The target is a head decoration protein from Peptoniphilus, or possibly one domain of it. Its binding site spans a largely hydrophobic patch of strands, neighbouring helical segments, and loops that carry several charged side chains.

Target sequence: MDNLYAKVGEFKADNLINDIAITPVTKSAKIKKASALERGTILSVDAKGYYKKFNAAASGDAAEKPDCILADDVNNPDEDAFAVAYAKGMFNRKALIFDGELSAAAEEILREKGIFLKDNVEVK

Starting minibinder, 64 residues: SKILVEHKGRRFILQIVPLKNKKGEPIYDLYFLDLDTMEQNVIFLPKGDYTEDELIEAFKEFIN

The two are predicted to dock like this:
């Protein structure tokens, strides 16, 4: 008799791990034509619903709120494009791209959305 | 591939997702499932050519 118990148990455990779908929470972000944005760009949304590179230095009526993190590079010279952005996640602060300096208030806005910024111990 | 990770009595399924940016530079995303809460999340790392051991250690540092 083959060791069917051990084989079945191992196979079930491997199947459970391999069959588990781990899907990040994403959203679609409309980007104006003639944009060149890199993966990891913090995006803000304007009054017309277009997403752009977050400018932390904007103030007063032009003040911006960070919304999401661009998941893939965008280069859309001719047409508006829809890009994939992370709506939640844990992000190394040094990997993020934006204008200006990230304030504690901006980080709290991100945290309330489920976007957490941390410093990793080592970066190559 | 998916890896079972145990850290400080907590258990996770970690999926290492190797990617390249448009410049051909290596990028790794870490997707994970917390087996205690069933919550899923992603860890976004700076670009770089990491070993599997370095990626597991980075994961453990993020979830501390």
């Amino acid at each position: 008799m083959d060791n069917l118990y051990a084989k079945v148990g191992e196979f079930k455990a491997d199947n459970l791990i391999n069959d588990i779908a781990i899907t990040p929470v994403t959203k679609s972000a409309k980007i104006k034509k003639a944009s060149a944005l890199e993966r990891g760009t913090i995006l803000s949304v304007d009054a017309k619903g277009y997403y752009k590179k977050f400018n932390a230095a904007a103030s007063g009526d032009a003040a911006e709120k960070p919304d999401c993190i661009l998941a893939d590079d965008v280069n859309n010279p001719d047409e508006d494009a829809f890009a994939v952005a992370y709506a939640k996640g844990m992000f190394n602060r040094k990997a993020l791209i934006f204008d200006g300096e990230l304030s504690a208030a901006a980080e709290e806005i991100l945290r309330e959305k489920g976007i957490f910024l941390k410093d990793n111990v080592e970066v190559k | 591939s998916k890896i079972l990770v145990e850290h400080k009595g907590r258990r996770f399924i970690l999926q290492i997702v190797p990617l390249k940016n448009k410049k051909g530079e290596p990028i790794y995303d870490l997707y994970f499932l917390d087996l205690d809460t069933m919550e899923q999340n992603v860890i976004f790392l700076p670009k770089g050519d990491y070993t599997e051991d370095e990626l597991i250690e980075a994961f453990k540092e993020f979830i501390n």

All structures and outcomes here are computed predictions, with nothing measured in a lab.

In the starting model, binder strand 4 pairs with the target backbone at M90 and N92. Strand 3 reaches target R39 and Y86, and the binder's helix lies against target M90, F91 and K118. Each variant is made from, and compared with, the best design so far, called the parent sequence.

The first variant combines D29E and F62V. Binder D29, on strand 3, forms a salt bridge with target R39 and a hydrogen bond with Y86, while the helix residue F62 rests on target M90, F91, N92 and K118. The binder with these swaps is predicted to underperform the parent sequence. It cannot be placed reliably on the target. Valine may be too short for the hydrophobic patch and glutamate too long for the salt bridge, but their effects are not separated.

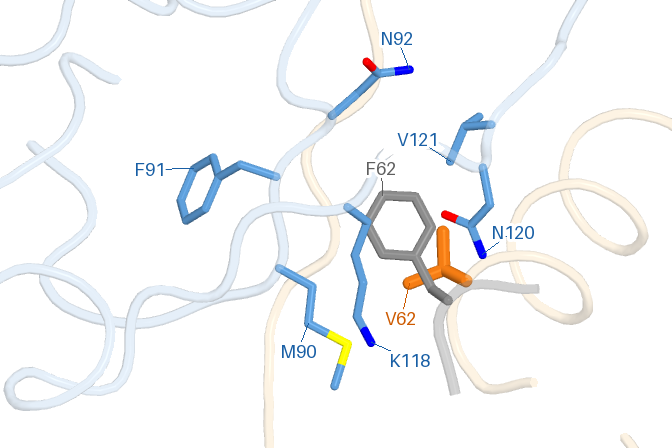
Binder F62V beside target M90, F91 and K118, with the old side chain gray, the new one orange and target residues blue. Dashes in these pictures mark polar contacts in a single prediction; the description keeps to bonds found in a majority of the models.

Next come L19A, F32R, I43L and F62Q. Binder L19 on strand 2 grazes target R39, and binder F32, I43 and F62 all meet target M90. Predicted binding after these swaps is worse than that of the parent sequence. No dependable pose emerges, though putting charged and polar groups around target M90 plausibly spoils a hydrophobic cluster.

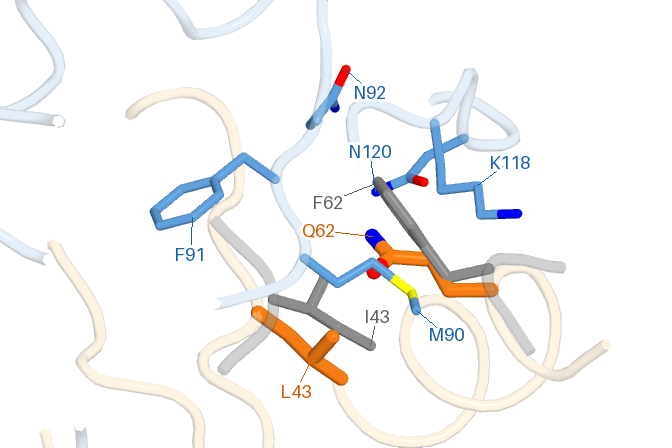
Binder F62Q and I43L near target M90, F91 and N92.

N21A trims a strand 2 side chain that only brushes target D73. With this swap, the modelled binder holds the target far more firmly, and the variant becomes the parent sequence. The alanine hardly reaches target D72, but neighbouring binder K22 gains hydrogen bonds with target D72 and D73, while binder F44 loses its backbone bond to target N92. The benefit may come from the adjoining loop settling differently.

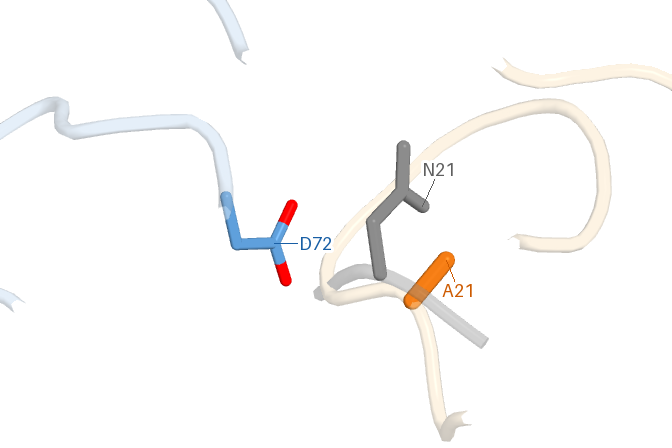
Binder N21A near target D72, with the two binders superimposed.

Q15Y, F44S and F62V are tried together. Binder Q15 on strand 2 skims target I22, and binder F62 covers the target M90 patch. Binder F44, on strand 4, lies against target R39, G40, Y86 and F91. In this variant, predicted recognition of the target is far poorer than in the parent sequence. Its placement is uncertain, and the loss of two aromatic rings from the interface is a likely cause.

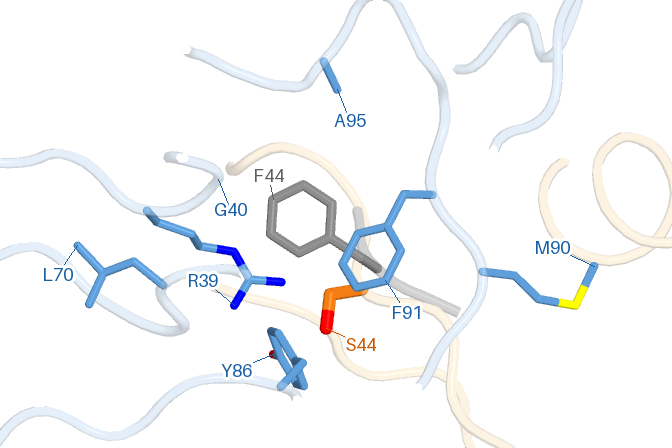
Binder F44S superimposed beside target R39, Y86 and F91.

Another variant carries I27E, Y28E and N41Y. On binder strand 3, I27 contacts target R39 and D72, and Y28 lightly touches target R39. Binder N41 on strand 4 sits against target G89. After these swaps, the binder is expected to bind much more loosely. There is no trustworthy pose to inspect, but target D72 could repel the glutamates, and tyrosine could crowd the strand pairing.

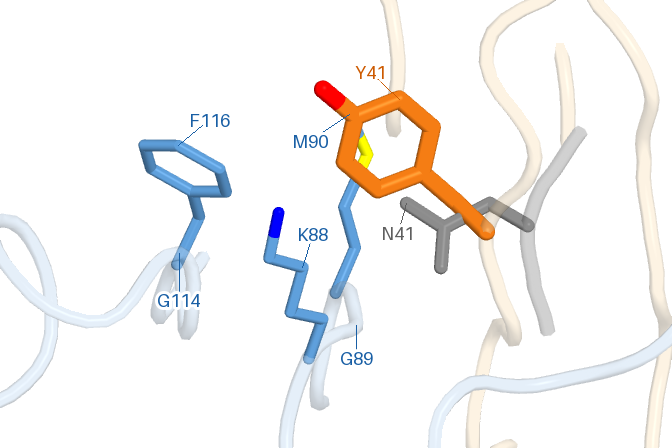
Binder N41Y near target K88, G89 and M90.

V5F, I43W and E61L alter strand 1, strand 4 and the helix. Binder V5 has no lasting target contact, I43 leans on target M90, and E61 grazes target N120 and V121. Introducing these swaps greatly decreases predicted affinity. The complex is poorly defined. Tryptophan may be too bulky beside target M90, or the other swaps may disturb the binder's fold.

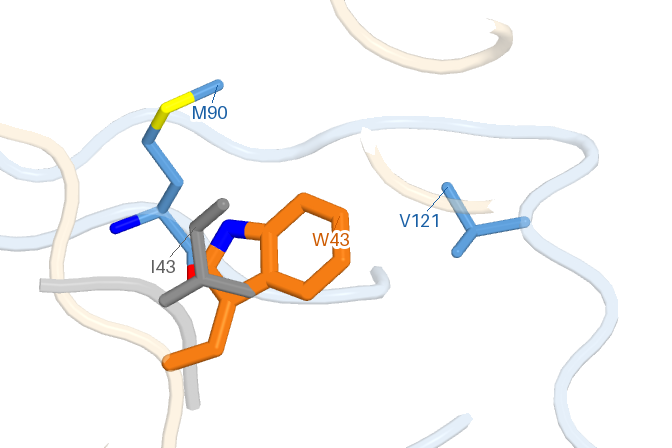
Binder I43W superimposed beside target M90 and V121.

The next set is K2P, L4F, K47V and Y50L. Binder L4 on strand 1 makes no steady contact. In the binder's loops, K2 hydrogen-bonds to the target backbone at N18 and I20, K47 forms salt bridges with target D72 and D73, and Y50 rests on target V123 and K124. This binder is predicted to fall far short of the parent sequence. It finds no convincing pose, perhaps because several peripheral anchors change at once.

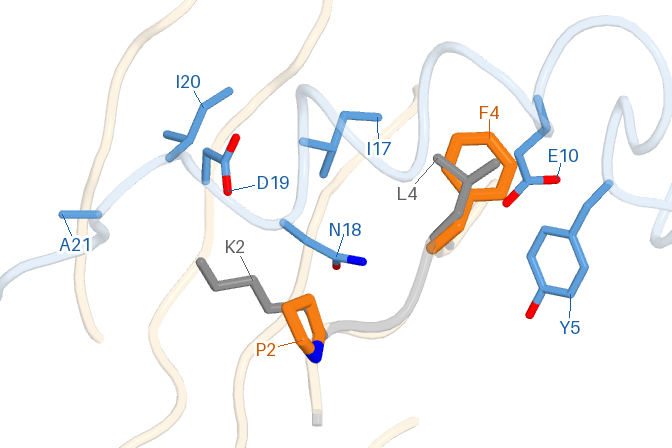
Binder K2P and L4F superimposed beside target I17, N18 and I20.

I13T and F62Y each introduce a hydroxyl. Binder I13 on strand 2 contacts target I17 and I22, and binder F62 spans the target patch from M90 to V121. Computed binding is far worse than that of the parent sequence. Threonine keeps only target I22, while tyrosine retains the ring's contacts and adds a hydrogen bond to the target N92 backbone. Burying polar groups at hydrophobic sites may cost more than that bond returns.

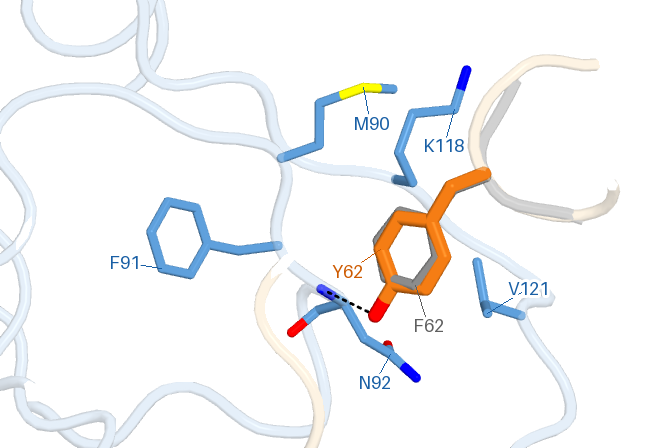
Binder F62Y with target M90, F91, N92 and V121.

L19K puts a positive charge on strand 2, where the leucine now has no steady target contact. With this swap, the modelled binder holds the target less firmly. The lysine forms a salt bridge with target D72, and binder Y28 and Y31 gain hydrogen bonds to target R39 and Y86, respectively. However, binder K22 loses the bonds it had gained with target D72 and D73, so the exchange may be a net loss.

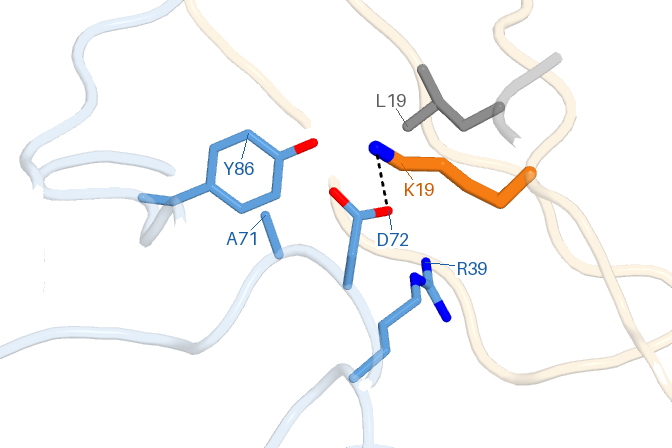
Binder L19K near target R39, D72 and Y86.

L19K is then combined with Y31R and F62M. Binder L19 is still free of steady contacts, Y31 on strand 3 lies on target I22 and P24, and F62 covers the target M90 patch. In this variant, predicted recognition is improved over the parent sequence, and all three swaps are carried forward. Binder K19 again pairs with target D72, R31 touches target P24 and hydrogen-bonds to target Y86, and M62 keeps the phenylalanine's partners. Binder F44 also regains its backbone bond to target N92. Since L19K alone is unfavorable, the gain presumably needs one or both of its companions, perhaps because flexible methionine moulds to the patch.

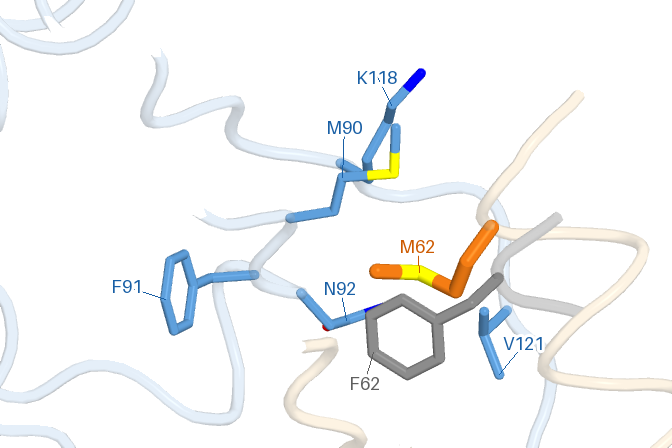
Binder F62M with target M90, F91, K118 and V121.

E61D and I63Y flank that methionine in the helix. Binder E61 brushes target N120 and V121, and I63 just reaches target M90. After these swaps, the binder is expected to bind much more loosely. Binder D61 now rests on target N120 and Y63 on target M90, but binder R31, F44 and L45 lose contacts with target Y86, I69 and V121, respectively. Closer packing at the helix may unseat other parts of the interface.

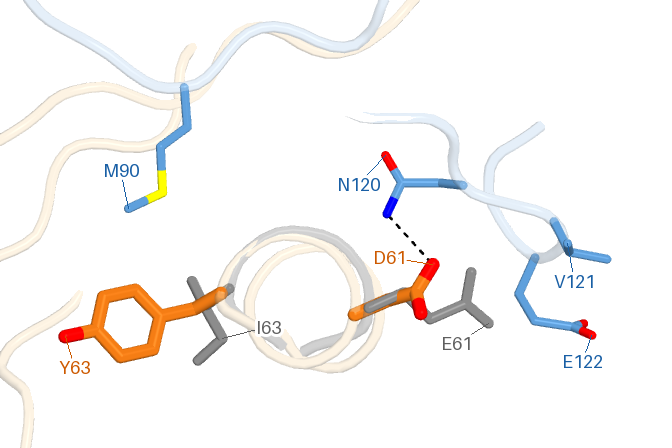
Binder E61D and I63Y near target M90, N120 and V121.

K19A and D29E change two charged positions. Binder K19 pairs with target D72, and D29 engages target R39 and Y86. Introducing these swaps sharply lowers predicted affinity. Both salt bridges disappear, as does the bond from the binder Y28 backbone to target R39, although glutamate still hydrogen-bonds to target Y86. Keeping the charge at binder position 29 seems insufficient without the matching length, but either swap could drive the loss.

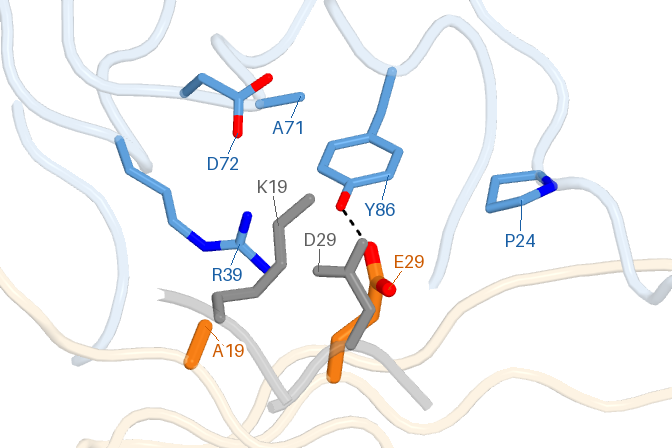
Binder D29E and K19A with target R39, D72 and Y86.

L4F, A21N, F44V and D53E follow. Binder L4 grazes target I17, binder A21 and the helix residue D53 have no steady contacts, and binder F44 meets target R39, G40, I69, Y86 and F91. This binder is predicted to outbind the parent sequence and replaces it. Valine keeps the contacts with target Y86 and F91 and the backbone pairing, while binder K22 returns to target D73. Valine's hydrophobicity and preference for strands may suit this position where serine would not, though no swap is isolated and the contacts do not clearly explain the gain.

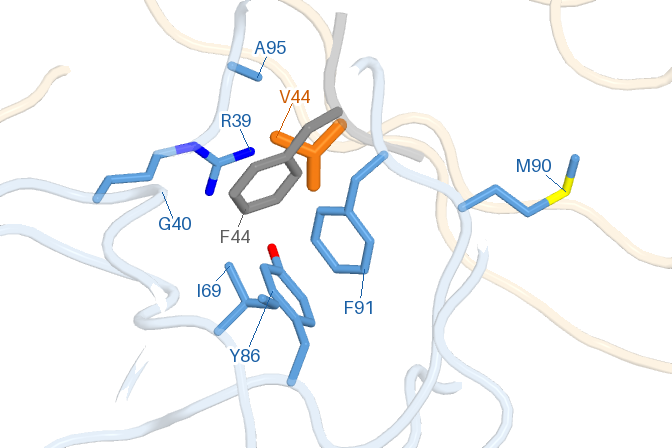
Binder F44V with target R39, Y86, M90 and F91.

I27V and K47P affect strand 3 and the loop after strand 4. Binder I27 rests on target R39, and K47 now only skims target E38. Predicted binding is better than that of the parent sequence, so both swaps are kept. Valine still meets target R39, proline makes no steady contact, and binder D29 gains packing against target Y86. Proline may stiffen the loop, or the smaller valine may let strand 3 settle closer.

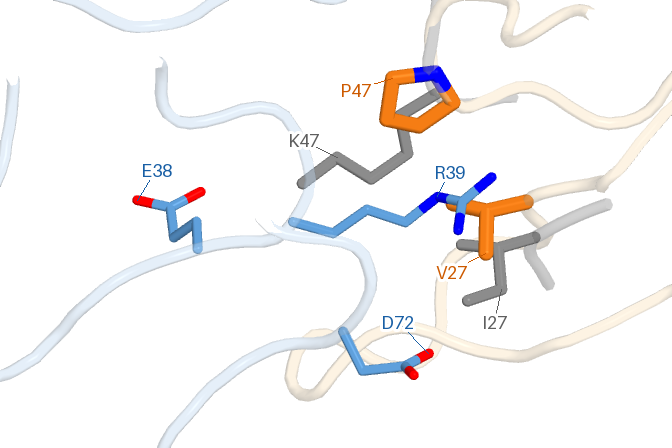
Binder I27V and K47P near target E38, R39 and D72.

K22R, R31L, Q40M and V42N arrive together. Binder K22 contacts target D73, and R31 lies on target I22 and P24. On binder strand 4, Q40 hydrogen-bonds to the target T23 backbone, and V42 sits against target P24 and Y86 while pairing with target M90. With these swaps, the modelled binder holds the target far less firmly. The pose shifts, leaving binder R22, M40 and N42 without steady contacts and L31 just reaching target T23. A polar asparagine in the pairing strand is one plausible cause.

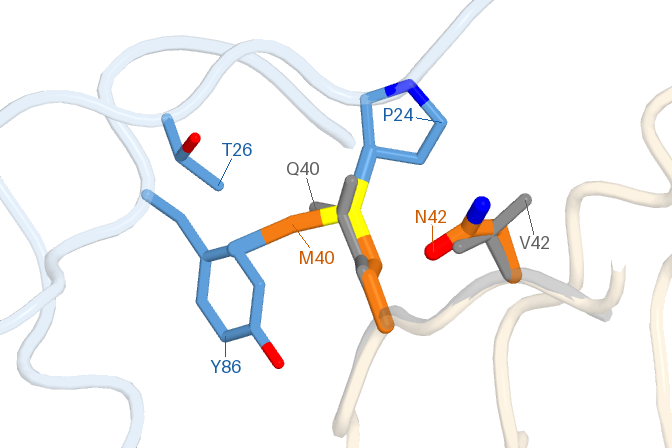
Binder V42N and Q40M near target P24, T26 and Y86, with the two binders superimposed.

I13V and V42Y shrink one side chain and enlarge another. Binder I13 touches target I22, and V42 touches target P24 and Y86. In this variant, predicted recognition is far poorer than in the parent sequence. Both new residues keep the old partners, and binder V13 even adds target I17, so the contacts do not explain the result. Tyrosine may fit the space only with strain.

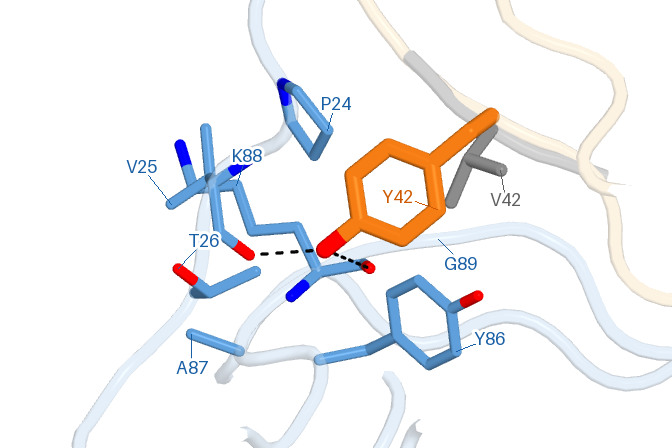
Binder V42Y with target P24, Y86 and G89.

M62E puts an acid in the helix, where methionine contacts target M90, F91, N92, K118 and V121. After this swap, the binder is expected to bind much more loosely. Glutamate retains only target K118 and V121, and the backbone bonds from binder positions 62 and 64 to target K118 are lost. Despite the nearby lysine, this patch appears to need a nonpolar partner.

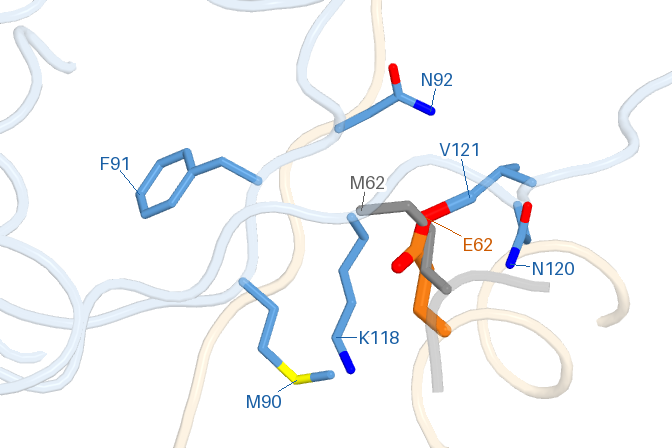
Binder M62E with target M90, F91, K118 and V121.

K23F, I43E, L45Y and N64Q change three loop residues and one on strand 4. Binder K23 forms a salt bridge with target E38, I43 rests on target M90, L45 touches target V121, and the N64 backbone bonds to target K118. Introducing these swaps greatly decreases predicted affinity. No reliable pose results. Removing the salt bridge and placing a charge against target M90 could both contribute.

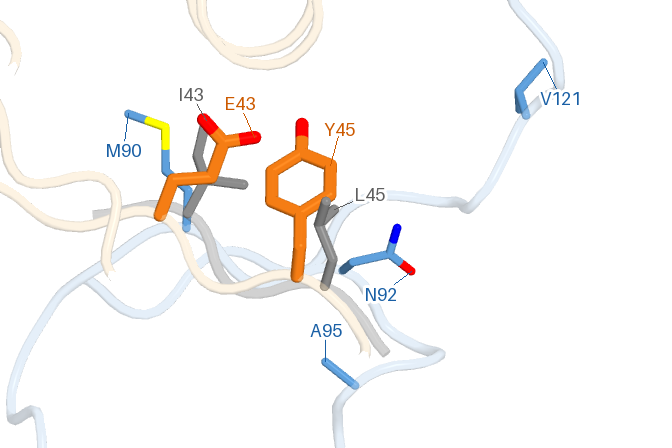
Binder L45Y and I43E near target M90, N92 and V121.

The best design overall is the variant that adds I27V and K47P. It has a confidently modelled interface and is predicted to bind far better than the starting binder. It carries L4F, L19K, I27V, Y31R, F44V, K47P, D53E and F62M, with binder position 21 back to asparagine.

Final sequence: SKIFVEHKGRRFILQIVPKKNKKGEPVYDLRFLDLDTMEQNVIVLPPGDYTEEELIEAFKEMIN

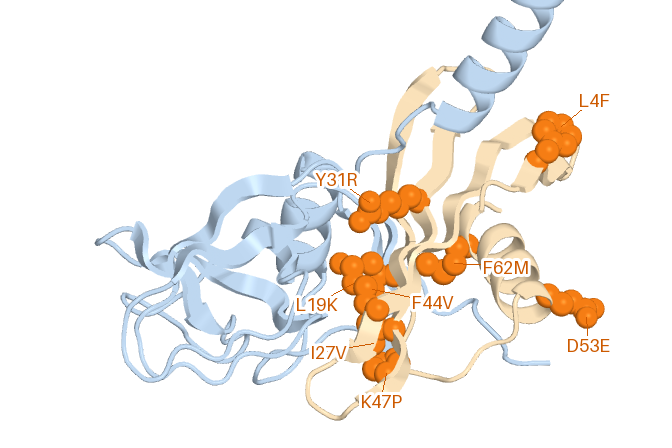
The whole final complex, with the target pale blue, the binder pale orange and side chains that differ from the start as orange spheres.

The predictions favor a binder whose strand 4 pairs with the target backbone at M90 and N92 and presents compact hydrophobic side chains. Valines at binder positions 42 and 44 together cover target P24, Y86 and F91, with phenylalanine also workable at 44. Binder F32 and I43 cover target M90, and binder position 62 is best served by a large nonpolar residue, methionine or phenylalanine.

Around this core, the favored design keeps binder D29 against target R39 and Y86, I13 against target I22, and K2 against the target backbone at N18 and I20. Binder K19 and K23 pair with target D72 and E38, although K19 is favored only in company with other swaps. The predictions argue against polar or charged side chains facing target M90, a small residue at binder position 62, glutamate at 29, serine at 44 and bulky aromatics at 41 to 43. Of these cautions, only glutamate at binder position 62 is isolated by a single swap, and the rest are inferred from combinations.